Shaping a nanobody against an IPT/TIG domain-containing protein

The starting design is a 126-residue nanobody that sits mainly against loops of its target, an IPT/TIG domain-containing protein from a marine sediment metagenome. Every structure here is modeled, and every verdict on binding is a prediction drawn from those models, not a measurement.

Target sequence: MGVKIGELTIALNGSNSSAISGRTLRTLSSIMIVAPAALDGTVTVQVPDGIGSSPTWVNLTRPSGSAAGHVDVTIGSSKAIILDSVPAHGLRVSSAASEDPAKVFPIFGEEKAHQ

Starting nanobody: QVQLQESGGGLVAAGGSLRLSCAASGNVLKIFLMGWYRQAPGKERELVASITKKGSTDYADSVKGRFTISRDNAKNTVYLAMASLKPEDTAVYYCAAKMASDNPSLSTSVSSMDYWGQGTQVTVSS

Here is the predicted structure of the unmutated complex.
């Protein structure tokens, strides 16, 4: 299951969480994100489009099954997702709506095997 | 982005009533506060009433007991029911919206609002 490494919080009346740093992410072979109950909007997982203090954040996607296409990675209320291909530069969650009350997403990680 | 469209303004006799509407379109799910503001000739724009996503309201002292703000989330529309209107209520009424941000606050200052409508004239005759 991994070790709790922190929390991503969407503040009251916010829509975007703080981010997990690339430095932290590069130590992990997998990460699990757990959503609280009663999300107001659809929550996507986002990654930065570059390195810096104010990157543009874009939705992480996954293959859509049999069709040649991709769909956004989302997290439902009271659900968890696991990323076995951990983004290298940053990670946050984003709601399509303002969240009220604040929403807290516990984060768990598996460390990479030592060489 | 968000577009706001006011309607329902007009001329009304003192003691009368009007109902203003503000329909929001665009990225409406990220709106967490909407408000009505007014600006009379030669005066600064001032808060009349505001309402949060959960329905919490705030009113200017000059309109308490006479005006009621409400919202219809299904229509993304906020209303201002104005009763017992007085000549001093004559102004252009503006709808405004505040969006989810990294530093959200419930401030209702004019400078804190992210989007504005074009305004609708309310004239109260004596």
């Amino acid at each position: 299951m991994g070790v709790k490494i922190g929390e991503l919080t969407i503040a009251l009346n916010g829509s975007n969480s703080s981010a997990i740093s690339g430095r932290t992410l590069r130590t992990l072979s997998s990460i699990m994100i757990v959503a609280p109950a009663a999300l107001d909007g659809t929550v996507t997982v986002q990654v930065p489009d570059g390195i810096g203090s104010s990157p543009t954040w874009v939705n992480l996607t996954r293959p859509s099954g049999s069709a040649a296409g991709h769909v956004d990675v989302t997290i439902g209320s009271s659900k968890a997702i696991i990323l076995d291909s951990v983004p290298a530069h940053g990670l946050r969650v984003s709601s399509a709506a303002s969240e009220d009350p604040a929403k807290v997403f516990p984060i768990f990680g598996e460390e990479k095997a030592h060489q | 982005q968000v577009q706001l469209q006011e309607s329902g303004g007009g001329l009304v006799a003192a003691g009368g009533s009007l109902r203003l509407s503000c329909a929001a379109s665009g990225n409406v799910l990220k709106i967490f506060l909407m408000g009505w503001y007014r600006q009379a000739p030669g005066k600064e724009r001032e808060l009349v009433a505001s309402i949060t996503k959960k329905g919490s309201t705030d009113y200017a002292d000059s309109v308490k007991g006479r005006f009621t703000i409400s919202r219809d989330n299904a229509k993304n529309t906020v209303y201002l029911a104005m009763a017992s209107l007085k000549p001093e209520d004559t102004a252009v009424y503006y709808c405004a919206a505040k969006m989810a941000s990294d530093n959200p606050s419930l401030s209702t200052s004019v400078s804190s609002m992210d989007y504005w409508g074009q305004g609708t004239q309310v004239t109260v005759s004596s």

Numbering runs sequentially along each chain, without an antibody scheme. All three of the nanobody's binding loops take part. In CDR1, Leu29, Lys30 and Phe32 lie across target Asn13, Ser15 and Ala96 to Ser98. In CDR2, Lys53 and Lys54 face target Asp40, Ser98 and Asp100. In CDR3, Ala100 and Pro104 meet target Asn13 to Ser15 and Ser98. Each design below makes swaps in the nanobody and is compared with the running best, initially this starting design.

Problem. CDR1's Phe32 rests against target Asn13, while CDR2's Thr52 has no lasting target contact. What happens with tyrosine in place of Phe32 and arginine in place of Thr52?

Solution. Predicted affinity increases, and both swaps enter the running best. Tyr32 keeps an aromatic ring against Asn13, Arg52 makes no lasting contact, and the nanobody's Lys30 gains a hydrogen bond to target Ser15. The benefit may be indirect, and neither swap can claim it alone.

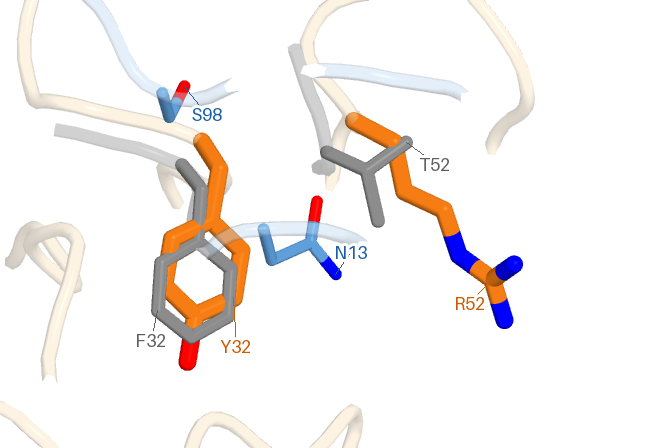
Tyrosine in place of Phe32 and arginine in place of Thr52 with target Asn13 and Ser98; close-ups show old side chains gray, new ones orange and target residues blue. In every panel, a dashed line is a polar contact in that particular model; the discussion ignores those that don't recur across predictions.

Problem. In CDR1, Asn27 grazes target Ala96 and Tyr32 lies against target Asn13. How does a design fare with aspartate in place of Asn27 and phenylalanine in place of Tyr32?

Solution. It is a poorer predicted binder and is set aside. Asp27 has no lasting contact, Phe32 still meets Asn13, and the nanobody's Lys30 loses its bond to target Ser15. This fits a preference for tyrosine at 32, though the new negative charge could also be responsible.

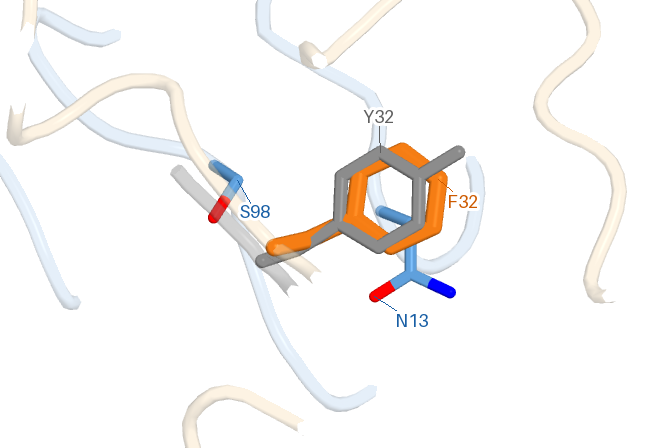
Phenylalanine in place of Tyr32, with target Asn13 and Ser98.

Problem. CDR1's Met34 makes no lasting target contact, and CDR3's Leu106 only brushes target Asn13. What follows from threonine in place of Met34 and tyrosine in place of Leu106?

Solution. The pair is predicted to be advantageous and joins the running best. Tyr106 both presses against Asn13 and hydrogen-bonds to it, and the nanobody's Ser101 gains a backbone-to-backbone bond with the same residue. Thr34 stays out of contact. A fuller grip on Asn13 plausibly outweighs the loss of hydrogen bonds from nanobody Lys30 to target Ser15 and from nanobody Ile31 to target Ser98, although Thr34 may contribute.

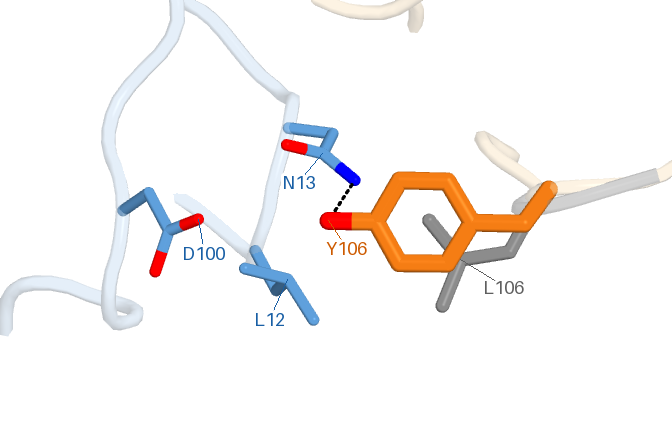
Tyrosine in place of Leu106, with target Leu12, Asn13 and Asp100.

Problem. CDR3's Ser101 now bonds to target Asn13, backbone to backbone. What does glutamine in place of Ser101 do?

Solution. Predicted affinity decreases, so serine stays. The backbone bond survives, the nanobody's Lys53 settles against target Asp40 and Ser98, and its Lys54 gains a salt bridge to Asp40. These contacts do not explain the decline.

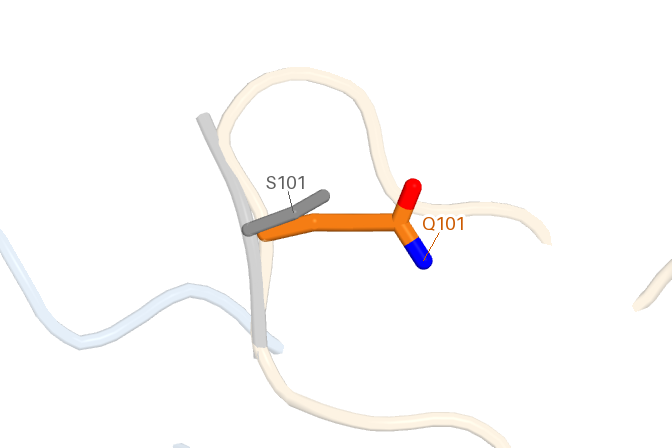
Glutamine in place of Ser101, with no target residue near enough to draw.

Problem. In CDR2, Lys53 forms a salt bridge with target Asp40 and hydrogen-bonds to target Ser98, including its backbone. Lys54 lies against target Asp100 and bonds to its backbone. What about leucine in place of Lys53 and tyrosine in place of Lys54?

Solution. This design is predicted to be severely damaging to binding and is dropped. The model finds no reliable way to seat it. The likely cause is the removal of positive, hydrogen-bonding side chains from an acidic patch, though the two losses cannot be separated.

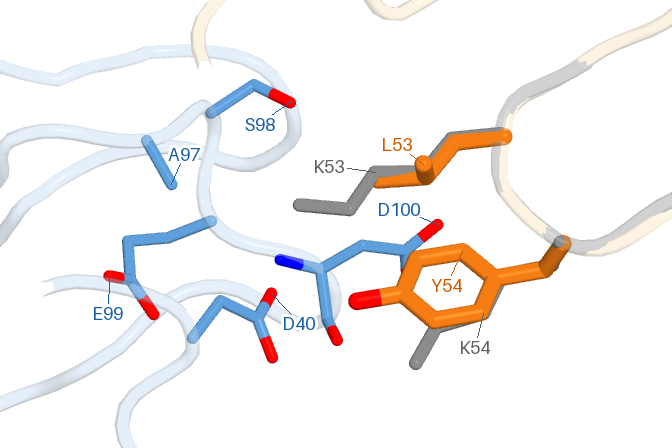
Leucine in place of Lys53 and tyrosine in place of Lys54, overlaid on the earlier pose, with target Asp40, Ser98 and Asp100.

Problem. With Ser101 bonded through its backbone to target Asn13, what is the effect of arginine in place of Ser101?

Solution. The swap is expected to hurt and is not kept. As with glutamine, the backbone bond remains and the longer side chain adds no contact of its own. Perhaps a small residue better suits the loop's shape here.

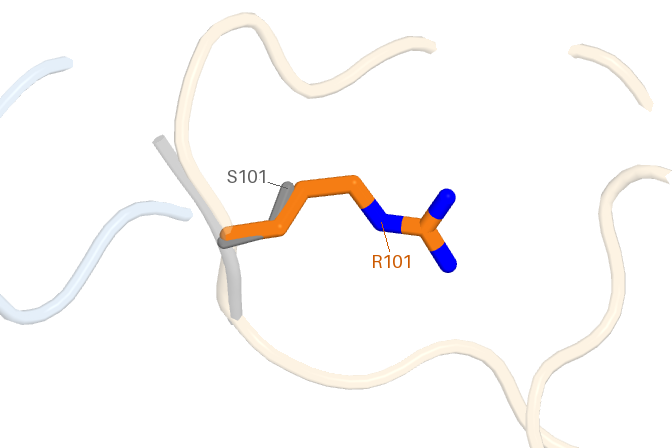
Arginine in place of Ser101, with no target residue near enough to draw.

Problem. CDR3's Tyr106 leans on target Asn13 and hydrogen-bonds to it. How does valine in place of Tyr106 compare?

Solution. Valine gives a poorer predicted binder, so tyrosine remains. Val106 hardly reaches Asn13, and the nanobody's Ser101 loses its backbone bond there too. This single swap shows that position 106 matters, probably because tyrosine offers both reach and a polar tip for the asparagine.

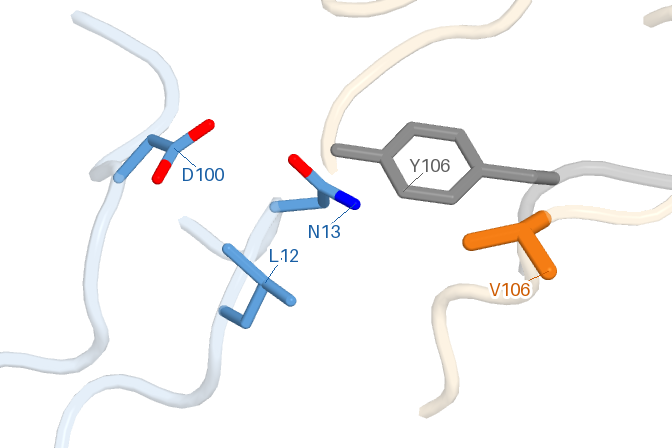
Valine in place of Tyr106, with target Leu12, Asn13 and Asp100.

Problem. Next to Ser101 and its backbone bond to target Asn13, CDR3's Asp102 skims target Asn16. What comes of asparagine in place of Ser101 and glutamate in place of Asp102?

Solution. Predicted affinity decreases, and the running best stands. Asn101 loses the backbone bond and only brushes target Asn13 and Gly14, while Glu102 still just skims Asn16. The loop appears to give up a contact for little in return.

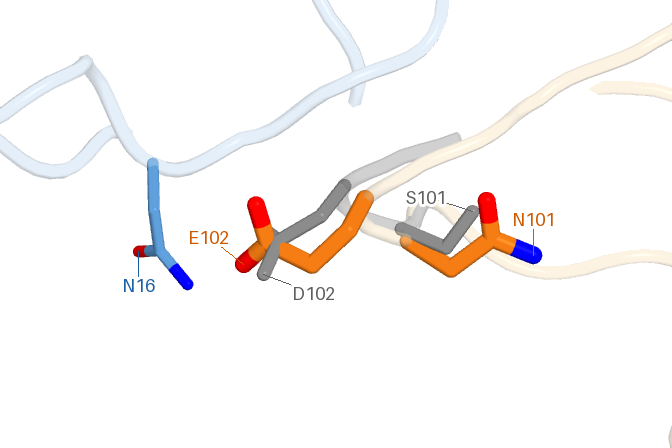
Asparagine in place of Ser101 and glutamate in place of Asp102, with target Asn16.

Problem. CDR1's Leu29 nestles against target Ala97 and bonds backbone to backbone with target Ser98, while Tyr32 covers target Asn13. What results from tyrosine in place of Leu29 and arginine in place of Tyr32?

Solution. The result is a much poorer predicted binder with no dependable placement, and it is discarded. A ring at 29 may be too bulky beside Ala97, and a flexible, charged arginine may be a weak substitute for the flat face at 32.

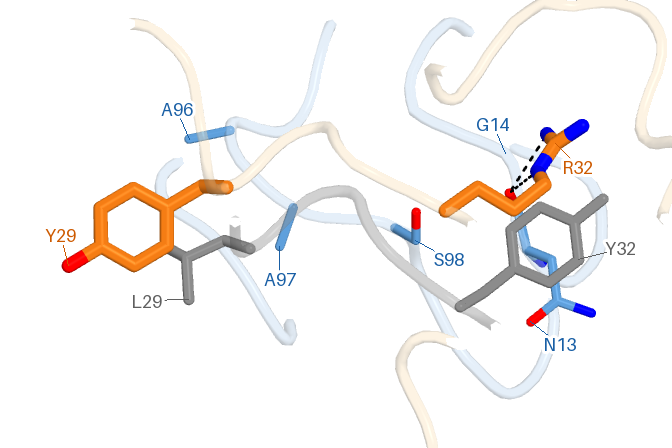
Tyrosine in place of Leu29 and arginine in place of Tyr32, with target Asn13, Ala97 and Ser98.

Problem. CDR1's Lys30 stretches along target Ser15, Ala96 and Ala97, and Ser101 has its backbone bond to target Asn13. What happens with histidine in place of Lys30 and asparagine in place of Ser101?

Solution. Predicted affinity decreases sharply, and neither swap is kept. The model cannot settle on a binding position. Histidine probably lacks the reach and flexibility of lysine, but Asn101 has already appeared in a weaker predicted binder and may share the blame.

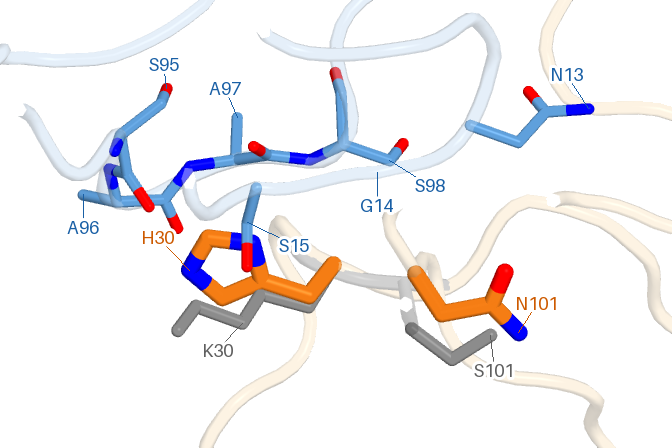
Histidine in place of Lys30 and asparagine in place of Ser101, overlaid on the earlier pose, with target Asn13, Ser15, Ala96 and Ala97.

Problem. Ser101 and Tyr106 both hydrogen-bond to target Asn13. How does the nanobody fare with threonine in place of Ser101 and phenylalanine in place of Tyr106?

Solution. Conservative as they look, the swaps together are expected to hurt badly and are left behind. Phe106 rests against target Leu12 and Asn13 but has no hydroxyl to offer, and Thr101 merely grazes target Asn13 to Ser15. The lost hydrogen bonds suggest that a ring alone is not enough, though threonine's branching may also disturb the loop.

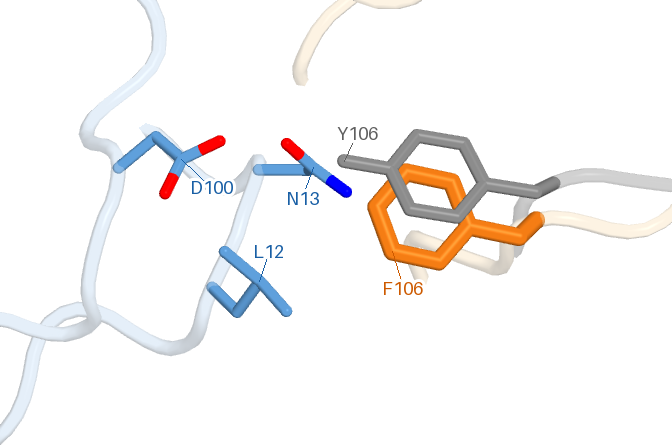
Phenylalanine in place of Tyr106, with target Leu12, Asn13 and Asp100.

Problem. Leu29 meets target Ala97 and Ser98, and Tyr32 meets target Asn13. What follows from tyrosine in place of Leu29, now with serine in place of Tyr32?

Solution. Predicted affinity decreases steeply, no trustworthy arrangement emerges, and the design is dropped. Both designs with Tyr29 also remove the ring at 32, so crowding at one site and lost packing at the other remain equally plausible.

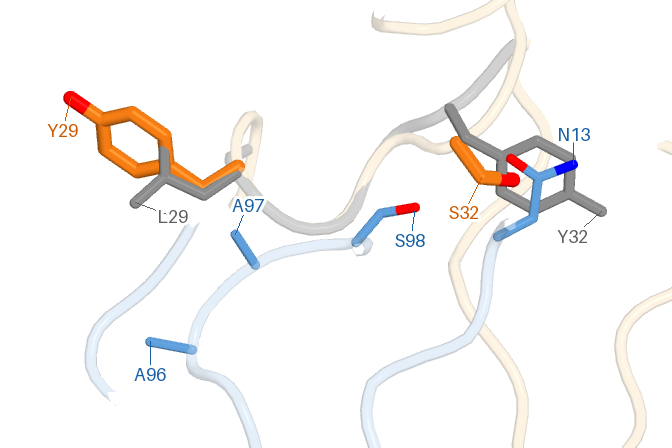
Tyrosine in place of Leu29 and serine in place of Tyr32, with target Asn13, Ala97 and Ser98.

Problem. Leu29 lies against target Ala97 with a backbone bond to target Ser98, and CDR3's Ala100 touches target Gly14, Ser15 and Ser98. What about proline in place of Leu29 and phenylalanine in place of Ala100?

Solution. The pair is predicted to be highly damaging and is not adopted; its placement on the target is uncertain. Proline restricts the backbone and has no amide hydrogen to donate, while phenylalanine probably overfills the space that alanine occupies. Either could be enough.

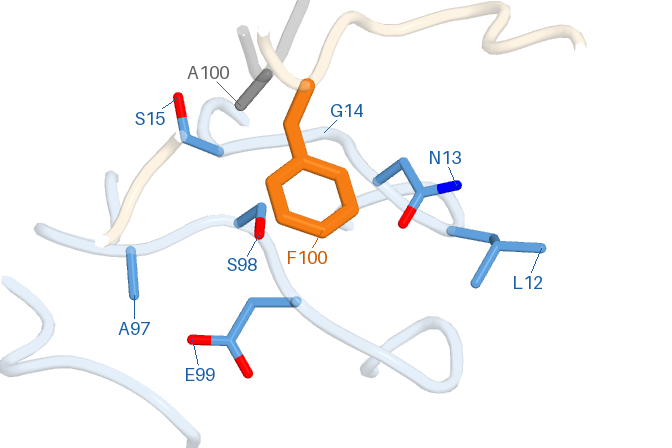
Phenylalanine in place of Ala100, overlaid on the earlier pose, with target Gly14, Ser15 and Ser98.

Problem. Tyr32's ring and Ser101's backbone both engage target Asn13. What is the effect of arginine in place of Tyr32 and lysine in place of Ser101?

Solution. This is a far poorer predicted binder, lacking a convincing fit, and the running best is unchanged. Long, positive side chains probably suit this neutral stretch of target less well than a ring and a small residue do.

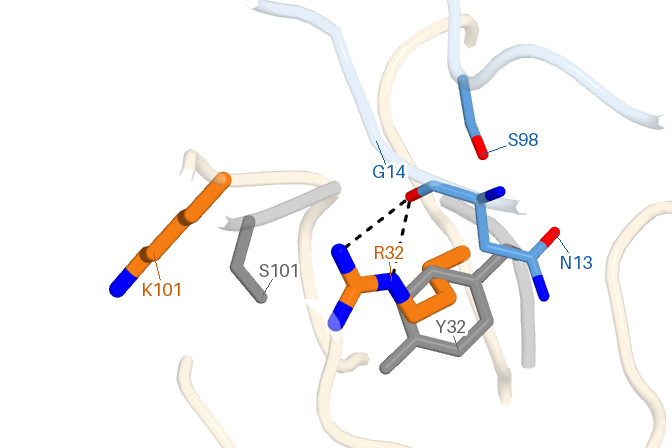
Arginine in place of Tyr32 and lysine in place of Ser101, with target Asn13, Gly14 and Ser98.

Problem. CDR3's Met99 has no lasting contact with the target. What does alanine in place of Met99 do?

Solution. Predicted affinity increases, and the swap is kept. Ala99 makes no lasting contact either, but the nanobody's Lys30 regains its hydrogen bond to target Ser15 and adds one to the backbone of target Ser95, while leaving target Ala97. The nanobody's Ser101 loses its backbone bond to target Asn13, so that bond appears dispensable. Removing bulk may let the loops settle differently.

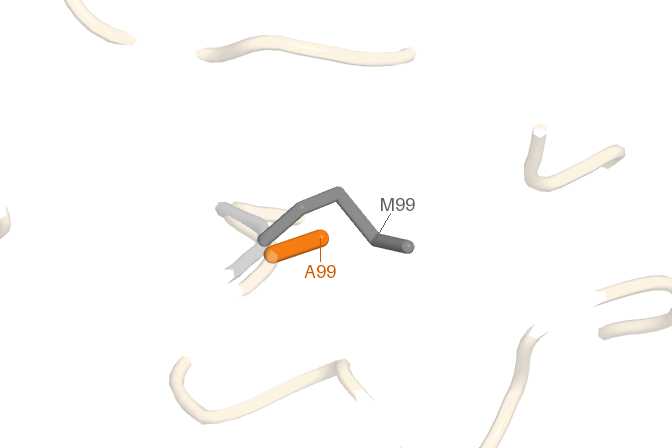
Alanine in place of Met99, with no target residue near enough to draw.

That design is the overall best, a far better predicted binder than the start, with a confidently modeled interface. It carries Tyr32, Thr34, Arg52, Ala99 and Tyr106.

Final nanobody: QVQLQESGGGLVAAGGSLRLSCAASGNVLKIYLTGWYRQAPGKERELVASIRKKGSTDYADSVKGRFTISRDNAKNTVYLAMASLKPEDTAVYYCAAKAASDNPSYSTSVSSMDYWGQGTQVTVSS

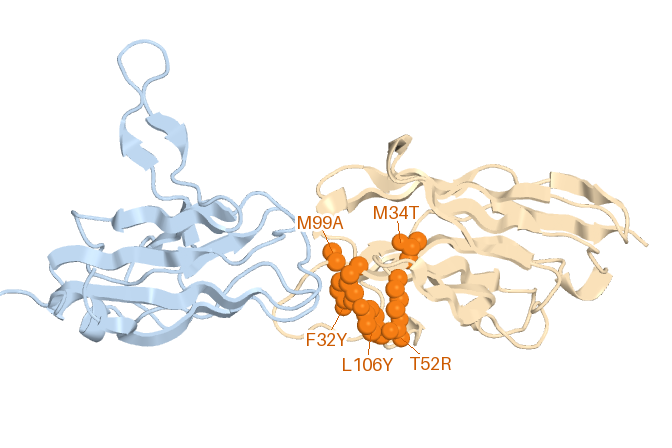
The final complex, with the target pale blue, the nanobody pale orange and side chains that differ from the start as orange spheres.

The predictions favor a nanobody that surrounds target Asn13 with Tyr32, Pro104 and Tyr106, the last supplying both a ring and a hydrogen bond. They favor keeping Leu29 against target Ala97 and Ser98, a long, flexible Lys30 reaching target Ser15 and Ser95, and positive Lys53 and Lys54 facing target Asp40, Ser98 and Asp100. Small residues suit the nanobody's 99 to 101 stretch: alanine, alanine and serine.

The predictions disfavor a short side chain at nanobody position 106 and anything larger than serine at 101. On the less specific evidence of paired swaps, they also argue against removing the CDR2 lysines, histidine at 30, losing the ring at 32 or the hydroxyl at 106, tyrosine or proline at 29, and bulk at 100.